Target, an integron-associated effector binding protein domain-containing protein from Fulvivirgaceae (possibly a single domain of it): MEKITVQTPIQLVAKQVKTFPAGIGETFDHLANVLPHSMSRAYYGISWMEGEDIIYYAAAQQQHSEEIDQFALEPWTIESGDYLSITVLNWRSKTDSIKDVFHDLMQDKRIDDTKPCVEWYVSDYKMLCMIKLRDQ

Starting nanobody, numbered sequentially along the chain: QVQLQESGGGLVQAGGSLRLSCAASGYTFSDLFMGWYRQAPGKEREFVAAIDIRGSTNYADSVKGRFTISRDNAKNTVYLQMNSLKPEDTAVYYCAARLPSRAFSFYWGQGTQVTVSS

This is the structural model for those sequences.
Amino acid sequence: MEKITVQTPIQLVAKQVKTFPAGIGETFDHLANVLPHSMSRAYYGISWMEGEDIIYYAAAQQQHSEEIDQFALEPWTIESGDYLSITVLNWRSKTDSIKDVFHDLMQDKRIDDTKPCVEWYVSDYKMLCMIKLRDQ
Amino acid sequence: QVQLQESGGGLVQAGGSLRLSCAASGYTFSDLFMGWYRQAPGKEREFVAAIDIRGSTNYADSVKGRFTISRDNAKNTVYLQMNSLKPEDTAVYYCAARLPSRAFSFYWGQGTQVTVSS
Repeated sequence: MEKITVQTPIQLVAKQVKTFPAGIGETFDHLANVLPHSMSRAYYGISWMEGEDIIYYAAAQQQHSEEIDQFALEPWTIESGDYLSITVLNWRSKTDSIKDVFHDLMQDKRIDDTKPCVEWYVSDYKMLCMIKLRDQ
Repeated sequence: QVQLQESGGGLVQAGGSLRLSCAASGYTFSDLFMGWYRQAPGKEREFVAAIDIRGSTNYADSVKGRFTISRDNAKNTVYLQMNSLKPEDTAVYYCAARLPSRAFSFYWGQGTQVTVSS
């Protein structure tokens, strides 16, 4: 486990995966196919529980304010601050284990359990599972 | 599967130019998102330039105005024209290709070395 600081809020354009857990990959594919400069964007997964349901958004870093309306996407902001993270290498062969990684993060008492699970897809090999820490 | 072969790397003096080429096979080239990445010793691989299926280009800030990505769909080839080269451009340059069905997973070439001497 490692602490990571998000220095400034990260603005995203997002689309809900309403068929969760099915449709995650297809939703990221849609974002990467329609957004300009898609190969250089950062990609994120944002999720949380509402009752017994998991809400999941596939997201990309916003480059222009017009993208929300232009591509019928939703705004989302990753808050600045400290996050507890676990790095997952070779993540594409380990996608079934990501839920277990978040389970381990959620056992740490320092996390703010009112905040979403954040997946940061750094590259096709490396991703981070992150949850915001409580403010001191 | 998609095969990528880079060429055109070498040793060049600062202020000089090189043109890299990447030949692609094993998929309909006009449907490939193409890009160039580079990796200097002791650093992570970093984005350099991309060209999408619509011909739209984008560049890392460190290379804007000096590098130009282009594609020739008739030759199944993407190019990187590198002008005004600096010692900090020294790296292994990798060609990357993305299929529409694989959002941020790439096929990679073997890389070609570019060395810029001062």

All structures and effects described here were computed from models of the binding interface, and none was measured.

## Variant 1: G35E

The binder's G35, in CDR1, made only glancing contact with the target's M39. For the G35E variant, predicted affinity fell far below that of the parent, the best design so far and here the starting nanobody. No reliable binding pose emerged, and the mutation was dropped. Glycine has no side chain, so glutamate probably crowded the space beside the target's methionine and put a charge against a nonpolar group.

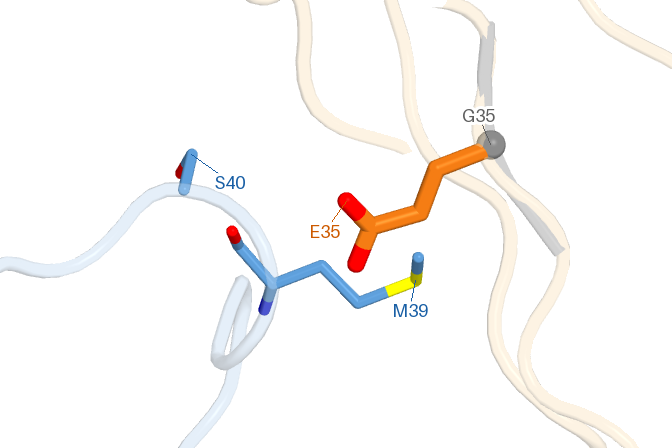
G35E overlaid on the parent's pose near target M39 and S40, with the old residue gray, the new one orange and the target's residues blue. Throughout, dashed lines are the polar contacts of just the one model drawn; only those that persist from model to model count as bonds in the text.

## Variant 2: S101D, F104L and F106M

Three mutations were made in CDR3. The binder's S101 grazed target D29, and F104 lay against a cluster of target aromatics: F28, Y43, W91 and Y121. Binder F106 rested on target M39 and made a backbone hydrogen bond to D124. Predicted recognition of the target improved, and this variant became the parent.

D101 remained at the margin of target D29. L104 kept the aromatic contacts and added a backbone hydrogen bond to target R92, while M106 packed against M39 and D124 without the earlier hydrogen bond. The backbone of binder R102 also gained a bond to target D29. The loop may have settled more closely onto the target, but this variant alone could not show which mutation was responsible.

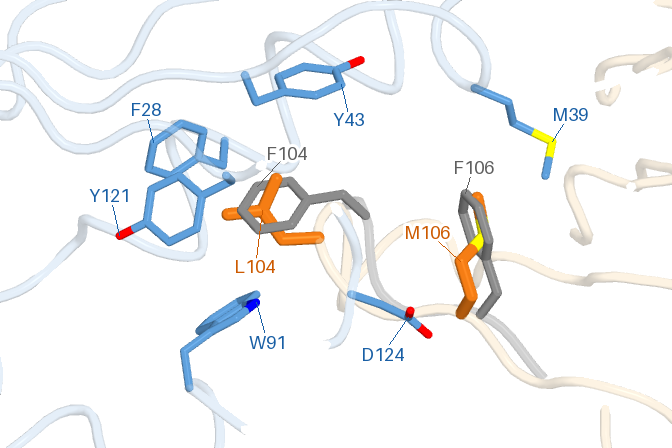
F104L and F106M with target F28, M39, Y43, W91, Y121 and D124.

## Variant 3: L104M

The binder's L104 sat against the target's aromatic cluster, with its backbone bonded to target R92. Introducing L104M lowered predicted binding, so leucine stayed. Methionine still touched target F28, W91 and Y121, but lost Y43 and the bond to R92. The bond from binder R102 to target D29 disappeared too. Both side chains are hydrophobic and similar in size, which suggested that leucine's branched shape mattered.

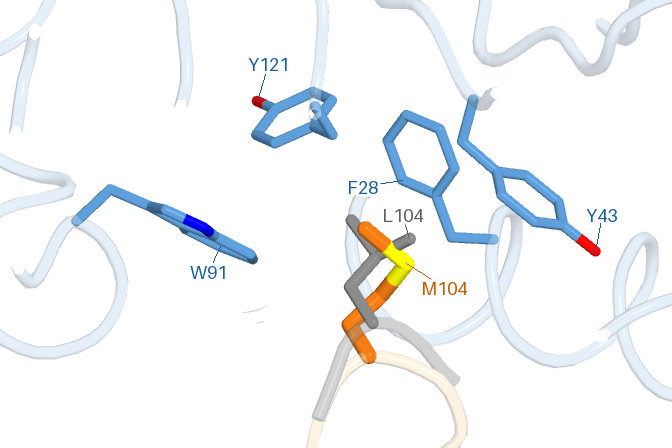
L104M among target F28, Y43, W91 and Y121.

## Variant 4: F33P

In CDR1, the binder's F33 packed against target M39. F33P rendered the binder much less sticky in the model and was discarded. Proline still reached M39, but several CDR3 contacts were lost: the hydrogen bonds from binder R98 to the backbone of target A32 and from the P100 backbone to target N33, and the packing of M106 on target D124. Losses so far from the mutation suggested that the phenyl ring helped support CDR3, although proline may also have distorted the local backbone.

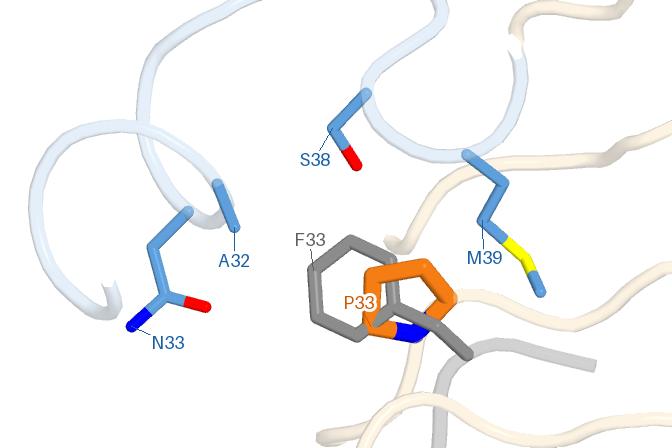
F33P beside target A32, N33, S38 and M39.

## Variant 5: R54N, N58H and A103R

In CDR2, the binder's R54 only brushed target N33 and V34, while N58 packed on H37 and hydrogen-bonded to S40. In CDR3, A103 touched target D29 and bonded to it through its backbone. Relative to the parent, the triple variant was predicted to bind worse, and none of the mutations was kept.

N54 had no lasting contact with the target. H58 retained the old contacts and added a hydrogen bond to target H37. R103 packed on target G25, with backbone bonds to D29 and R92. These apparent gains left the decline unexplained, and no single mutation could be blamed.

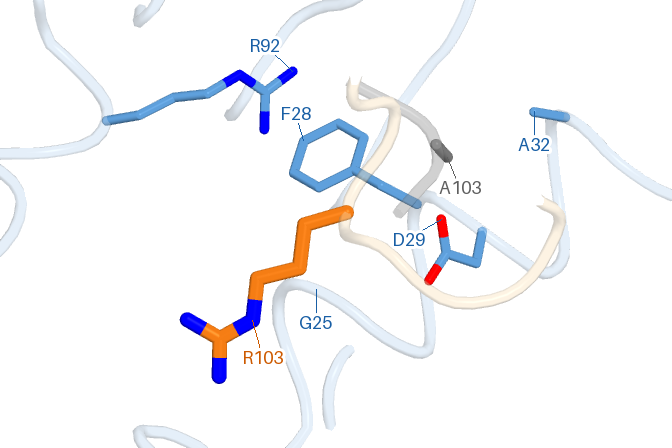
A103R with target G25, F28, D29, A32 and R92.

## Variant 6: L104F

This mutation restored the original phenylalanine at binder position 104, where leucine met target F28, Y43, W91, Y121 and R92. For the L104F variant, computed affinity fell sharply, and leucine was retained.

Phenylalanine made the same contacts, but the neighboring R102 lost its backbone bond to target D29. The larger ring probably shifted the loop, even though an aromatic residue might seem a natural partner for an aromatic site. Because this reversal changed only one position, it indicated that F104L had contributed to the gain in variant 2.

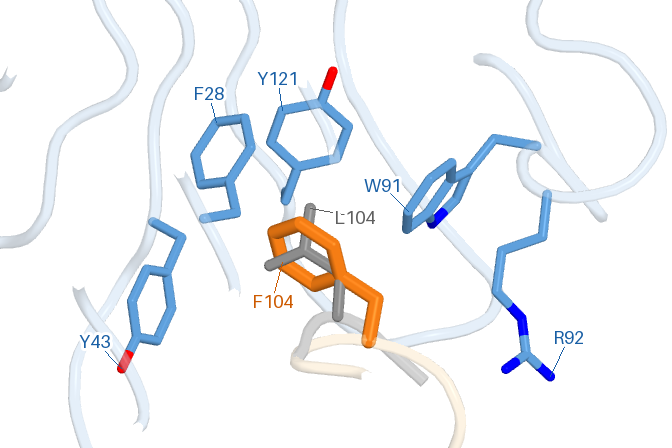
L104F with target F28, Y43, W91, R92 and Y121.

## Variant 7: D101G

The binder's D101 barely reached target D29. In the D101G variant, predicted recognition was far poorer than in the parent, so aspartate stayed. The model found no dependable pose, an effect that so faint a contact could not explain. Glycine allows many more backbone conformations and may have loosened the turn that presented the next few CDR3 residues to the target.

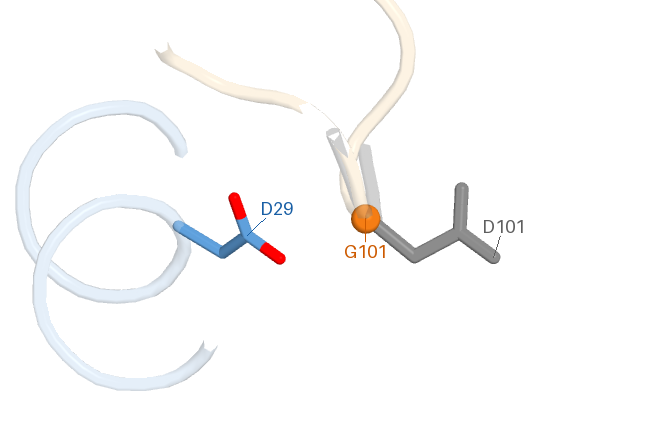
D101G near target D29.

## Variant 8: S105R

The binder's S105, in CDR3, packed against target R92 and hydrogen-bonded to it. Introducing S105R raised predicted binding, and the mutation was carried into a new parent.

Arginine kept the packing but not the hydrogen bond. Elsewhere, binder A103 came to rest on target G25 and the M106 backbone bonded to target D124, while framework W108 lost its bond to D124. Although like charges repel, arginines can lie against each other through their long chains and flat ends. That packing, or the small rearrangement of the loop, may have outweighed the repulsion.

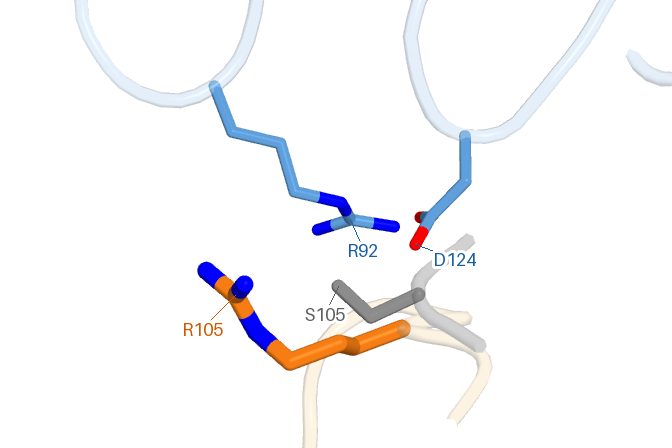
S105R with target R92 and D124.

## Variant 9: L99P

Near the start of CDR3, the binder's L99 made only a slight contact with target D29. L99P rendered the binder stickier in the model, and this variant became the parent. Proline had no steady contact with the target, so the benefit was probably indirect. Its ring restricts the backbone and, next to the existing P100, may have held the loop closer to its bound shape.

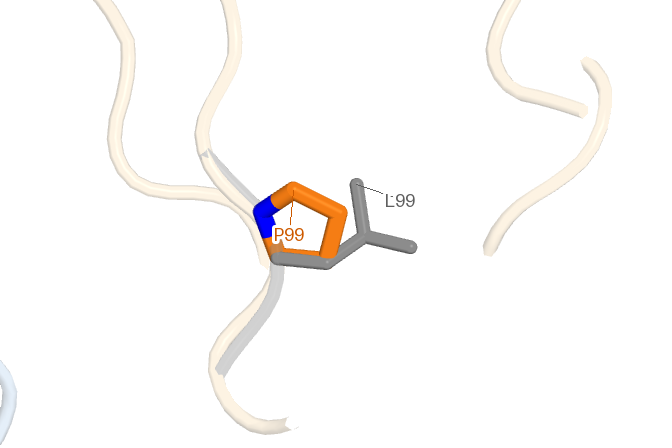
L99P, with no target residue close enough to be drawn.

## Variant 10: L104N

In the new parent, binder L104 packed on target F28 and Y43 and made backbone bonds to D29 and R92. Relative to this parent, L104N was predicted to bind far worse and was set aside. No convincing pose was obtained. Asparagine is branched and close to leucine in size, but its amide needs hydrogen-bonding partners, which the faces of aromatic rings supply poorly. Shape alone was apparently insufficient here.

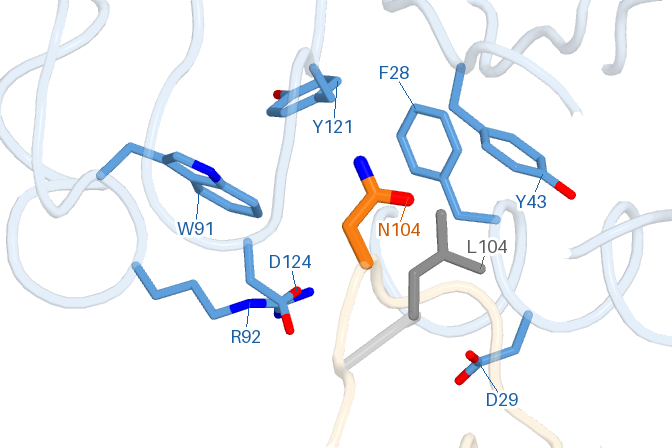
L104N overlaid on the parent's pose among target F28, D29, Y43, W91, R92, Y121 and D124.

## Variant 11: P100N, D101H and A103Y

The backbone of binder P100 bonded to target N33, and D101 skimmed target D29. Binder A103 packed on target G25, with backbone bonds to D29 and R92. For the variant with P100N, D101H and A103Y, predicted affinity fell, and the parent was kept.

The new residues preserved these contacts, and Y103 also reached target F28. However, binder R102 again lost its backbone bond to target D29. Removing a proline or adding bulk may have altered the loop's shape, though the separate effects could not be resolved.

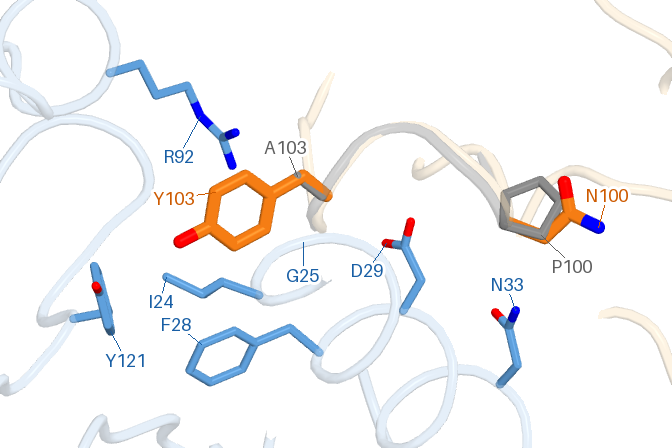
A103Y and P100N with target I24, G25, F28, D29, N33, R92 and Y121.

## Variant 12: F33W

The binder's F33 now packed against both N33 and M39 of the target. In the F33W variant, modelled recognition was much poorer than in the parent, and phenylalanine stayed. No reliable pose was found. Tryptophan's larger ring system probably did not fit. Together with the proline result, this suggested a space well matched to a single phenyl ring.

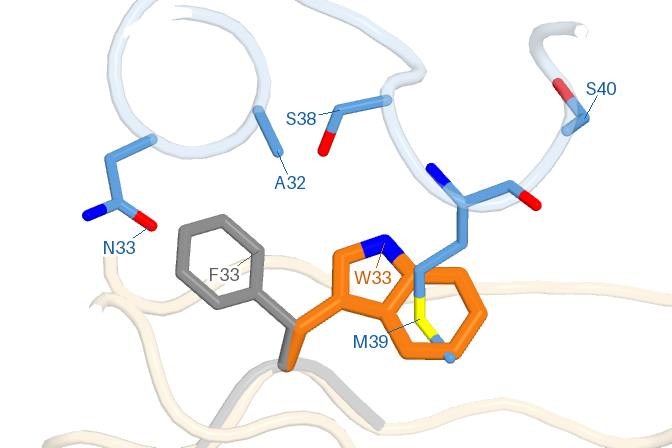
F33W overlaid on the parent's pose near target A32, N33, S38, M39 and S40.

## Variant 13: G35K, T57Y and A103E

Binder G35 lightly touched target M39, and T57, in CDR2, lightly touched H37. Binder A103 lay on target G25, with its backbone bonded to D29 and R92. Introducing the three mutations greatly lowered predicted binding, and all were dropped.

The model gave no trustworthy pose. Lysine at position 35 may have caused the crowding suspected for glutamate, while E103 would have brought a negative charge near target D29. Neither explanation could be separated from the other or from an effect of T57Y.

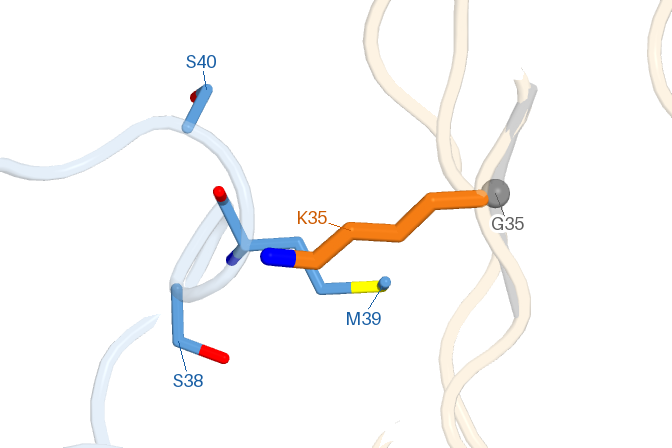
G35K overlaid on the parent's pose beside target S38, M39 and S40.

## Variant 14: L104R

Arginine replaced binder L104, which packed on target F28 and Y43 and bonded through its backbone to D29 and R92. L104R made the binder far less sticky in the prediction and was not kept. The complex had no well-defined pose. Arginine can stack on aromatic rings, but here it was probably too long and too costly to strip of water, and target R92 offered a like charge nearby.

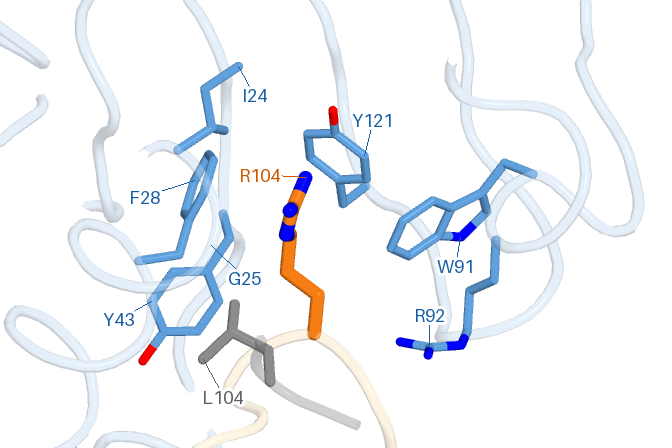
L104R with target I24, G25, F28, Y43, W91, R92 and Y121.

## Variant 15: A50I

The binder's A50, in CDR2, packed against target M39. Relative to the parent, A50I was expected to bind much worse, so alanine remained. No dependable pose emerged. Isoleucine is chemically compatible with methionine, which made size the likelier problem. Like position 35, this position seemed to leave room for the target's side chain by being small.

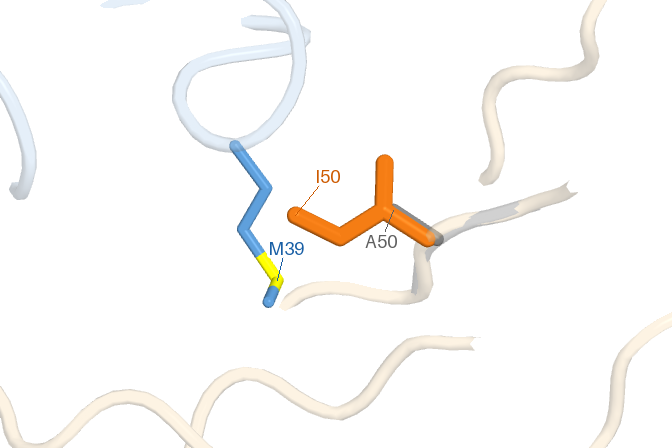
A50I overlaid on the parent's pose next to target M39.

## Variant 16: L104K

Lysine was substituted for binder L104, the residue lying on target F28 and Y43 with backbone bonds to D29 and R92. For the L104K variant, predicted affinity fell steeply, and the parent stood. Again the model could not settle on a pose. Lysine's hydrocarbon stem probably could not reproduce leucine's compact fit, and its charged tip would have been costly to bury among aromatic rings.

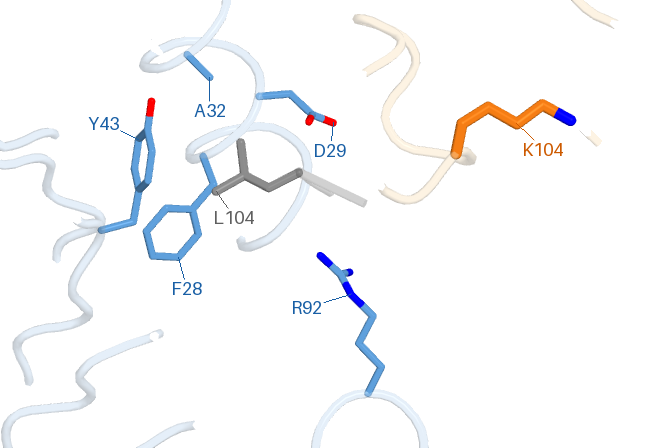
L104K overlaid on the parent's pose with target F28, D29, A32, Y43 and R92.

## The resulting design

The best design overall was variant 9, which carried L99P, S101D, F104L, S105R and F106M, all in CDR3. It had a confidently modelled interface and was predicted to bind far better than the starting nanobody.

Final sequence: QVQLQESGGGLVQAGGSLRLSCAASGYTFSDLFMGWYRQAPGKEREFVAAIDIRGSTNYADSVKGRFTISRDNAKNTVYLQMNSLKPEDTAVYYCAARPPDRALRMYWGQGTQVTVSS

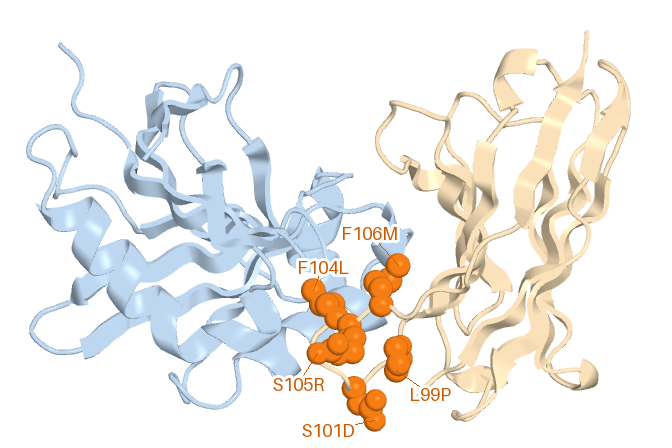
The whole final complex, with the target pale blue, the binder pale orange and the side chains that differ from the start shown as orange spheres.

## What the target wants

The predictions favored a close fit in two regions. At the target's F28 and Y43, they called for a compact, branched hydrophobic side chain at binder position 104. Leucine outperformed methionine, phenylalanine, asparagine, arginine and lysine. Around it, the backbone of binder residues 102 to 104 bonded to target D29 and R92, and the bond from R102 to D29 was missing in several weaker variants. Proline at 99 and arginine at 105 were each favored, and M106 packed on target M39 and D124.

Around the target's M39, the predictions favored a phenyl ring at binder position 33 and very small residues at 35 and 50. This region was flanked by binder Y37 bonding to the backbone of target M39, F47 and N58 meeting target S40, and R54, R98 and P100 bonding to the helix at target A32 and N33, although none of these binder residues was tested alone.

The changes to avoid, on these predictions, were added bulk or charge beside target M39, proline or tryptophan at binder position 33, polar or oversized side chains at 104, and glycine at 101. Extra contacts did not guarantee better predicted binding, and residues that hardly touched the target could matter greatly, probably by shaping CDR3 or leaving room for the target.